Interviewer: What is the target, and where does the binder sit?

Designer: It is a cupin domain-containing protein from Gimesia. A 73-residue minibinder lays its second helix across several of the target's strands and adjoining loops. All structures and outcomes here are computed rather than measured, so real binding may differ.

Interviewer: The target's sequence is: MAIPHAESGTIIKIDPLKQKLSETKTHTLAKTDKLEIIRLVMKKGKEISPHSSPGPITVQCLEGRVQFSTQGKDLDMVPGNLTFLNGGETHSVKAIEDSSLLLTLQIMKH

The starting binder, our first working design, is: GSSSRRRRERRRRFLRALEELRREMRENGVSSGYGKYIKLRADIIDEIEDEEEREELLRIAEEAVREVRRELQ

A model of the two together, with the target as the first chain:
Amino acid sequence: MAIPHAESGTIIKIDPLKQKLSETKTHTLAKTDKLEIIRLVMKKGKEISPHSSPGPITVQCLEGRVQFSTQGKDLDMVPGNLTFLNGGETHSVKAIEDSSLLLTLQIMKH
Amino acid sequence: GSSSRRRRERRRRFLRALEELRREMRENGVSSGYGKYIKLRADIIDEIEDEEEREELLRIAEEAVREVRRELQ
């Protein structure tokens, strides 16, 4: 089922999905021409290999545990942890447990 | 066979999602495609058990992003 994008000025609930996590797919929570907010859902053991966002991005662990790798280092992220990257900085993610992350990114003009 | 049919159906789904990604990037810039790219990875590519198929589709997706980036420069 598609999850509708939030309207400006409304509350977006980002609580842990817990039992619902296994049936939830990665989805956009809000998107404008300048900003996108995404809940990334990863099953234990899955990886997203190295890539970058053209614009700056924040990555916040909402539930679970991930290894976030960037700039030659590995970050062990647990709920409540947040990191950010400038645009163009390469990173990868490995889910150590079933996890969801909040991604917030600036959409850059090409 | 049934495994061949599933592979063809998965490839069709992949190509549709990839077309949507290309369209988003071409219309609104490569950066605007990030959400569709991550969904393509998480929902389709990373669910593929066969390593050869998974790597092939990943290569195609990454080349599509590079291709549009070059077009827009």
């Amino acid at each position: 089922m598609a999850i509708p994008h939030a309207e400006s000025g409304t509350i977006i609930k980002i609580d842990p999905l817990k039992q619902k996590l296994s049936e939830t797919k990665t989805h956009t929570l809000a998107k404008t021409d300048k900003l996108e907010i995404i809940r990334l859902v990863m099953k234990k053991g899955k990886e997203i290999s190295p890539h970058s966002s053209p614009g700056p991005i924040t990555v916040q662990c909402l539930e679970g545990r991930v290894q976030f790798s960037t700039q030659g280092k590995d970050l062990d992220m647990v709920p409540g942890n947040l990191t950010f990257l400038n645009g163009g900085e390469t990173h990868s993610v490995k889910a150590i447990e079933d996890s969801s992350l909040l991604l917030t990114l600036q959409i850059m003009k090409h | 066979g049934s495994s061949s049919r599933r592979r063809r159906e998965r490839r069709r789904r992949f190509l549709r999602a990839l077309e949507e990604l290309r369209r988003e990037m071409r219309e609104n810039g490569v950066s605007s495609g990030y959400g569709k790219y991550i969904k393509l990875r998480a929902d389709i590519i990373d669910e593929i058990e066969d390593e050869e198929e998974r790597e092939e589709l990943l290569r195609i997706a990454e080349e599509a992003v590079r291709e549009v980036r070059r077009e827009l420069q």

Is a variant with A42P in helix 2 and R69F in helix 3 predicted to bind more strongly?

Designer: No, it is predicted to bind far more weakly. Originally, binder A42 grazes target T26 and V41, and binder R69 grazes target P54; the variant cannot be placed reliably. Proline may disrupt the helix, though neither substitution is isolated.

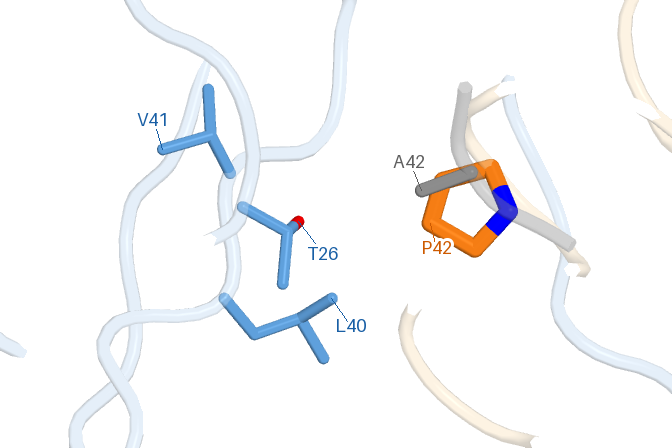
A42P near target T26, L40 and V41, with the old side chain gray, the new one orange and target residues blue. Only one of the repeated predictions is pictured each time, with dashes for its possible hydrogen bonds; the text goes by what most predictions agree on, which may be fewer bonds.

Interviewer: If you tried G29Q in the loop, with A42S and E47F in helix 2, what would you anticipate?

Designer: A large predicted decline. Binder G29 only brushes target H110, A42 makes slight contact and E47 has no steady partner, yet the variant finds no dependable position. Those sparse contacts don't explain it.

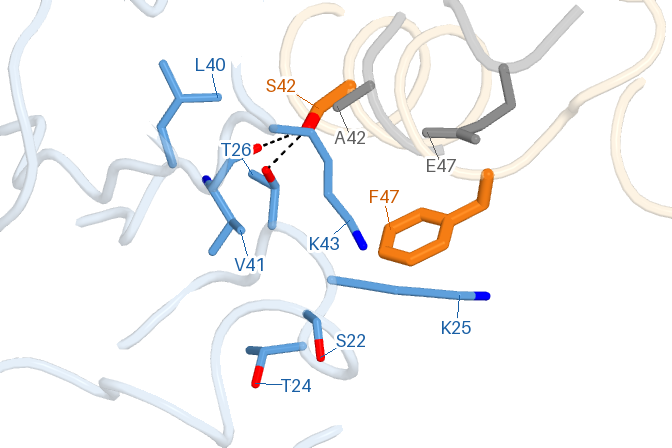
A42S and E47F near target K25, T26, V41 and K43.

Interviewer: Would D46E, in helix 2, hurt the binder's grip?

Designer: No, it is predicted to improve it greatly. The aspartate uses its backbone to hydrogen-bond with target K46. Glutamate, one carbon longer, lies against target M42 and K43 and bonds to the K43 backbone, so reach probably matters. Binder Y34 also gains contacts with target S52 and P54, although polar links to target K31 and Q106 are lost. D46E enters the working design.

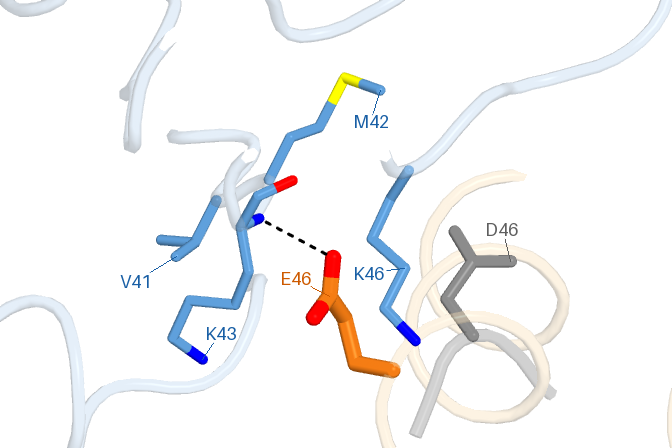
D46E near target M42, K43 and K46, with the old binder laid onto the new pose.

Interviewer: What are I45V and E46D together likely to do?

Designer: Diminish predicted binding. Binder I45 rests against target K46 and I48, while valine has no steady contact here. Aspartate gives up target M42 and K43, consistent with that position needing length.

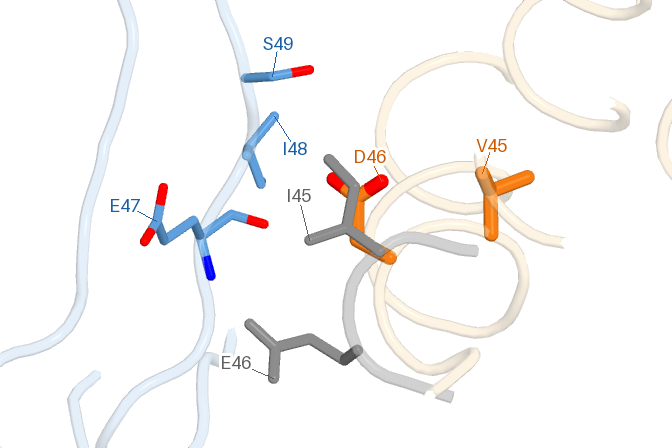
E46D and I45V near target E47, I48 and S49, with the old binder laid onto the new pose.

Interviewer: Does E62N, in helix 3, strengthen or weaken the complex?

Designer: It weakens the modelled complex. The glutamate has no steady partner, and asparagine just skims target S49. Binder E46 loses its hold on target K43, so the cost may be indirect.

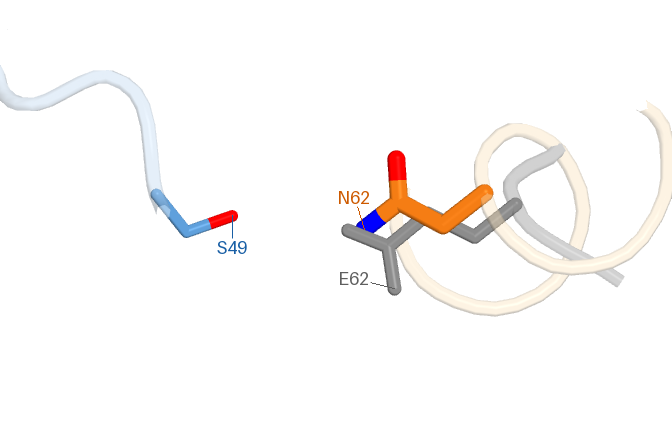
E62N near target S49.

Interviewer: Is I45V alone predicted to bind more strongly?

Designer: No, predicted binding is comparable, and isoleucine stays. The smaller valine keeps target K46 but loses target I48. That points to E46D as the main liability in the earlier pair.

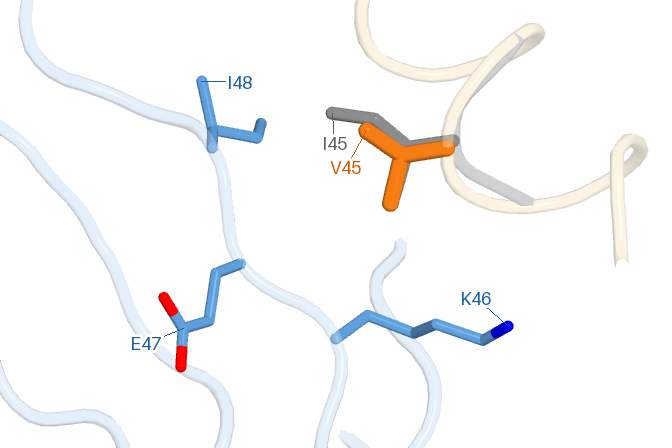
I45V near target K46, E47 and I48.

Interviewer: What would you anticipate from E27F, in helix 1?

Designer: A decline in predicted binding. Either residue merely brushes target H110, which explains little. Binder E46 again lets go of target K43.

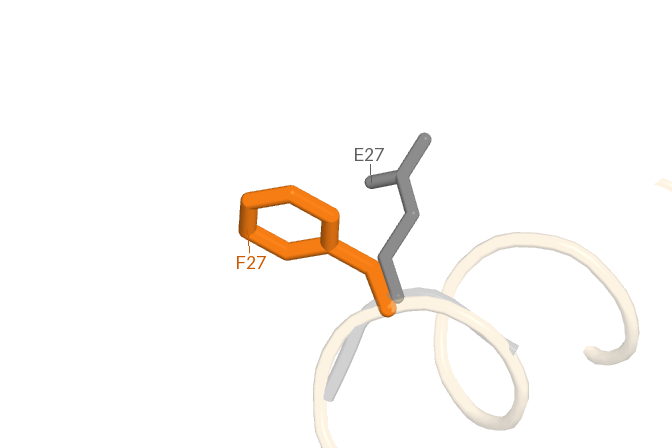
E27F, with no target residue close enough to be drawn.

Interviewer: Would R41H, A42I and E47K, all in helix 2, hurt the grip?

Designer: Yes, the predicted weakening is large. Binder R41 touches target H51 and bonds to the S49 backbone; histidine meets target I48 and S49 without that bond. Isoleucine trades alanine's contact with target T26 for L40, M42 and I48, and the binder shifts. E47K turns a salt bridge with target K25 into a pairing of positive charges. Any of these could contribute.

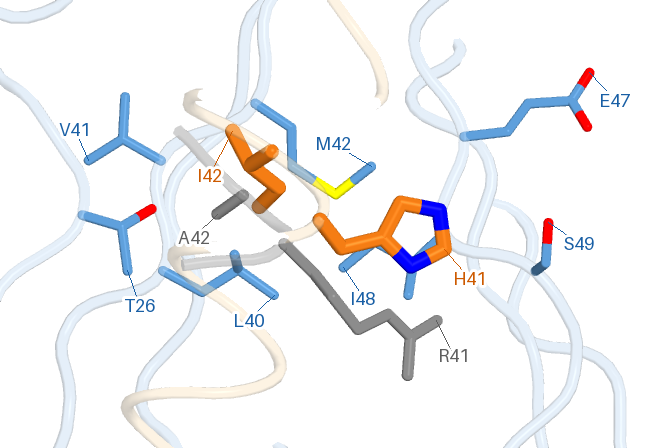
A42I and R41H near target T26, L40, M42, I48 and S49.

Interviewer: What are K39R and A42L, on that same helix, likely to do?

Designer: Sharply diminish predicted binding. Binder K39 runs along target T26, H27 and T28, hydrogen-bonding to T28; arginine keeps only T26. Leucine adds target M42 and I48 to alanine's T26 contact, but binder I38 loses target L103 and L105. Extra bulk may stop the helix from seating well.

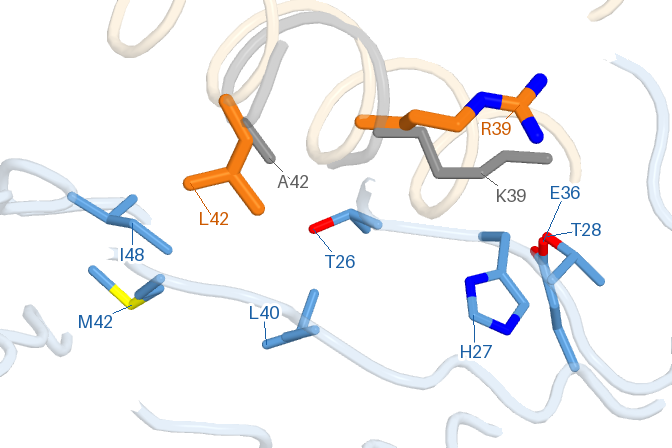
K39R and A42L near target T26, H27, T28, M42 and I48.

Interviewer: Does K39Q strengthen or weaken the complex?

Designer: It is predicted to weaken it. Glutamine keeps target T26, H27 and the hydrogen bond to T28, but no longer nestles against T28. Lysine's length or positive charge may be what is missing.

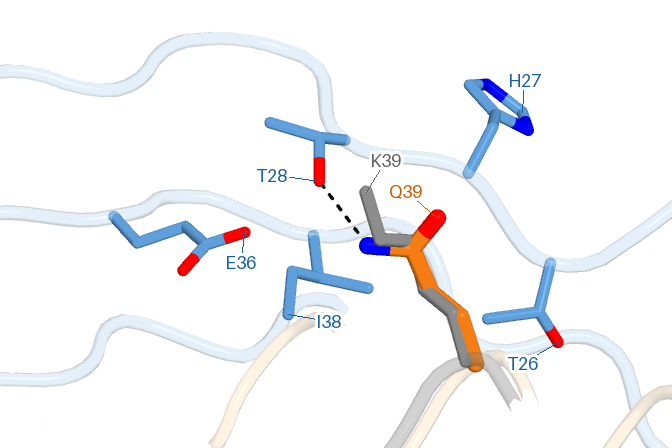
K39Q near target T26, H27, T28 and E36.

Interviewer: Is a variant with E24L in helix 1 and R41K in helix 2 predicted to bind more strongly?

Designer: Yes, stronger binding is predicted, and both join the working design. Leucine drops glutamate's faint contact with target K31. Lysine loses arginine's bond to target S49 and only skims that area. The benefit may lie elsewhere: binder K39 gains a salt bridge with target E36, binder S31 bonds to the target Q106 backbone, and binder R69 meets target P54.

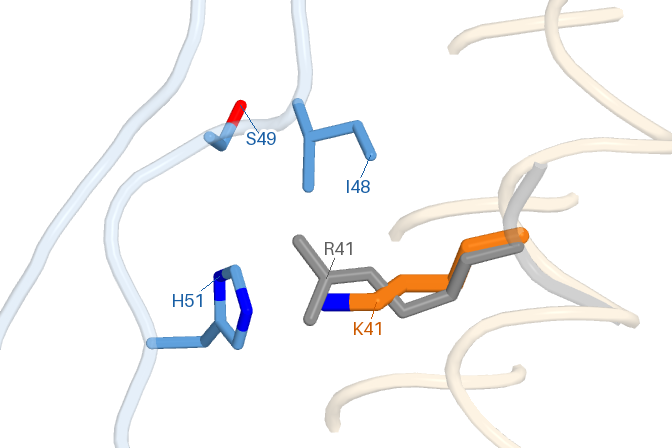
R41K near target I48, S49 and H51.

Interviewer: If you tried E20K and E27D in helix 1, plus R69F, what would you anticipate?

Designer: A large predicted decline. Binder position 20 has no steady contact either way. Aspartate loses the bond from binder E27's backbone to target H110. Binder R69 leans on target P54 and bonds to the S52 backbone; phenylalanine, whose side chain cannot donate that bond, holds neither. These losses are plausible causes, but can't be separated.

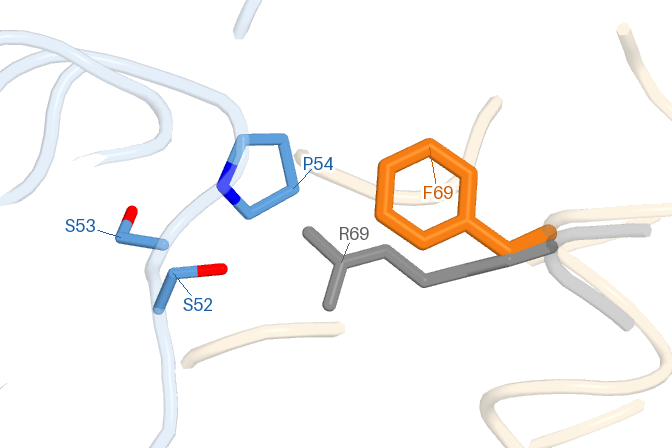
R69F near target S52, S53 and P54.

Interviewer: Would L24E, with Y34F in helix 2, hurt the grip?

Designer: Yes, it is expected to weaken binding greatly, even though glutamate forms a salt bridge with target K31 that leucine lacks. Binder Y34 lies along the target loop from H51 to P54. Phenylalanine loses the bond to the S52 backbone and swaps P54 for L105. Binder K39 also loses its bridge to target E36.

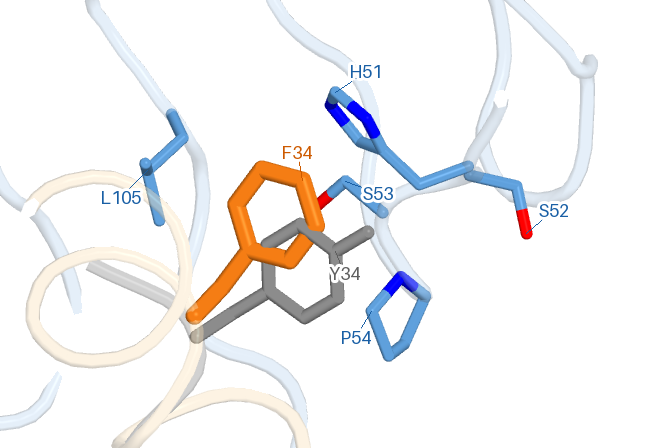
Y34F near target H51, S52, S53, P54 and L105.

Interviewer: What is Y34F likely to do alongside E27M?

Designer: Likely nothing to predicted binding, so the working design stands. Methionine loses the backbone bond to target H110. Phenylalanine loses the bond to target S52 but still covers H51 through P54. This suggests the hydroxyl is dispensable here, and that the previous round's drop involves L24E or the combination.

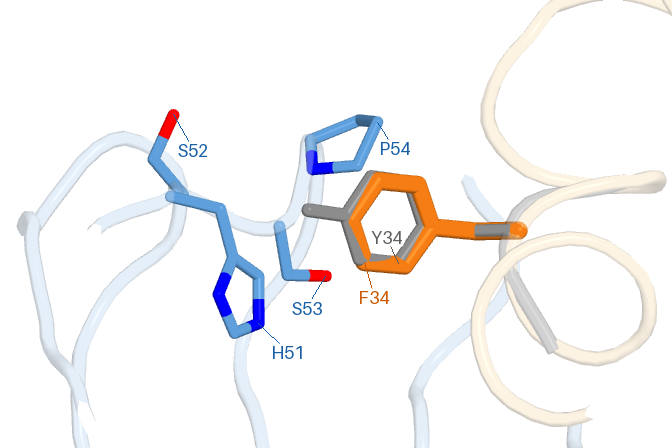
Y34F near target H51, S52, S53 and P54.

Interviewer: Do S32A, K36E and D43H, along helix 2, strengthen or weaken the complex?

Designer: They strengthen the modelled complex, and all are carried forward. Alanine keeps serine's backbone bond to target K31. Binder D43 only grazes target K25, whereas histidine bonds to the target T26 backbone, and binder Y34 gains a bond to target H51. These gains may outweigh an apparent cost: K36E replaces a slight contact with target E36 by a nearby like charge, and binder K39 loses its bridge there. No single substitution can take the credit.

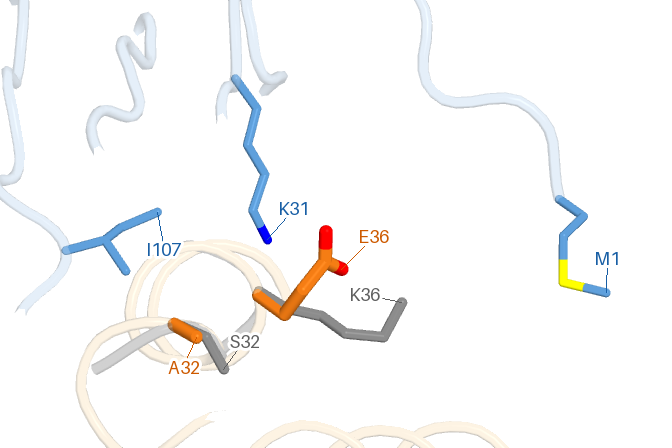
S32A and K36E near target M1, K31 and I107.

Interviewer: Is a variant with K39L, H43S and I45K predicted to bind more strongly?

Designer: No, it is predicted to bind far more weakly. Leucine stays against target T26 and H27 but cannot make lysine's bond to T28. The short serine loses histidine's bond to target T26. I45K exchanges contact with target K46 and I48 for a bond to the target E47 backbone. Binder E46 also loses its bond to target K43, so several losses probably add up.

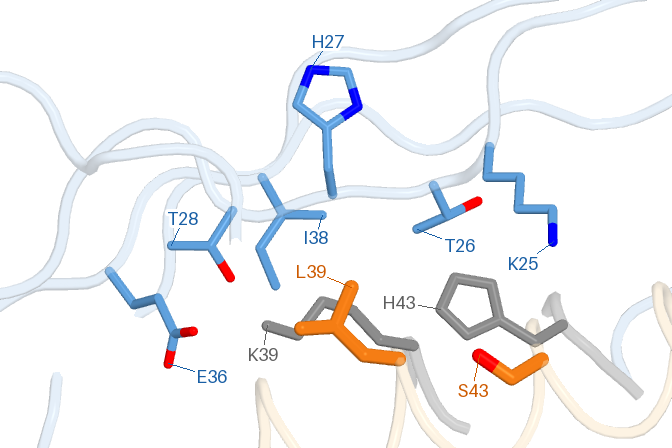
K39L and H43S near target K25, T26, H27 and T28.

Interviewer: What would you anticipate from Y34F with I45E?

Designer: A predicted decline. Phenylalanine keeps its place on the target loop without the bonds to H51 and S52. Glutamate engages target K46 and E47 but leaves I48. A negative charge may suit that spot less than a nonpolar side chain, though the lost hydroxyl could also matter now.

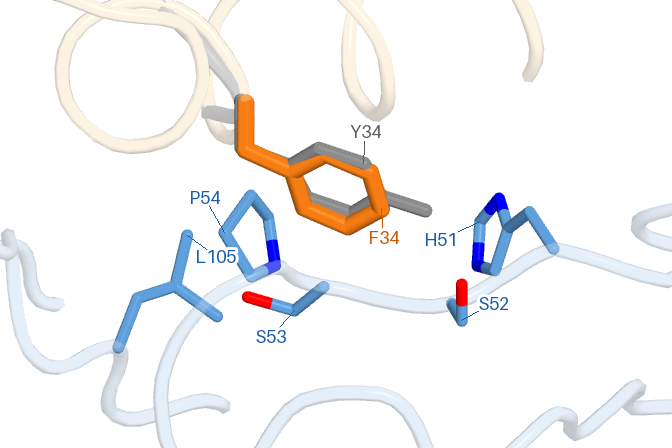
Y34F beside target H51 through P54 and L105.

Interviewer: Would Y34L alone hurt the grip?

Designer: Yes, predicted binding weakens greatly. Leucine touches only target S53 and L105, giving up H51, S52 and P54, and binder R69 also slips off target P54. Since phenylalanine can be tolerated, a flat aromatic ring seems to be what this loop needs.

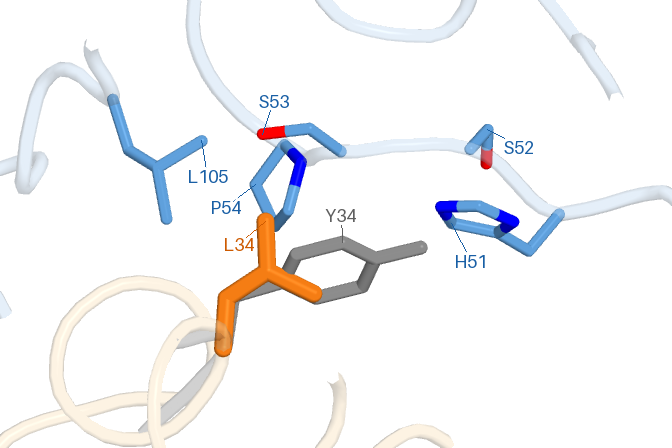
Y34L beside target H51 through P54 and L105.

Interviewer: Which design comes out best overall?

Designer: The one carrying E24L, S32A, K36E, R41K, D43H and D46E. It is predicted to bind far better than the start, with a confidently modelled interface. Its sequence is: GSSSRRRRERRRRFLRALEELRRLMRENGVSAGYGEYIKLKAHIIEEIEDEEEREELLRIAEEAVREVRRELQ

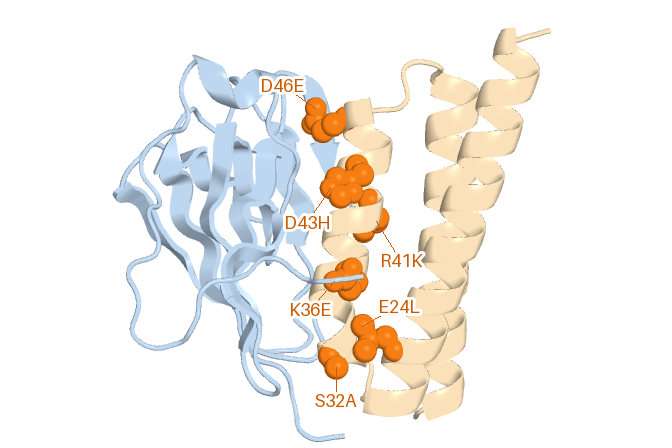
The whole final complex, with the target pale blue, the binder pale orange and side chains that differ from the start as orange spheres.

Interviewer: So what does this target want from a binder?

Designer: The predictions favor a helix anchored at several points. Single substitutions support an aromatic ring at binder 34 against target H51 to P54, lysine at binder 39 along target T26 to T28, and glutamate at binder 46 reaching target M42 and K43. Binder 45 accepts isoleucine or valine.

With less certainty, since they rest on combined substitutions, the predictions favor binder L24, a small A42, and polar partners for the target's surface: binder H43 for target T26, binder E47 for target K25 and binder R69 for target S52. Binder S31 also sits against target P54, I107 and M108, but is never varied.

They argue against removing the ring at binder 34 or shortening 46 and, more tentatively, against proline or bulk at 42, charge at 45 and a positive residue at 47. A new salt bridge is not enough by itself: the one between binder E24 and target K31 appears in several variants predicted to bind more weakly.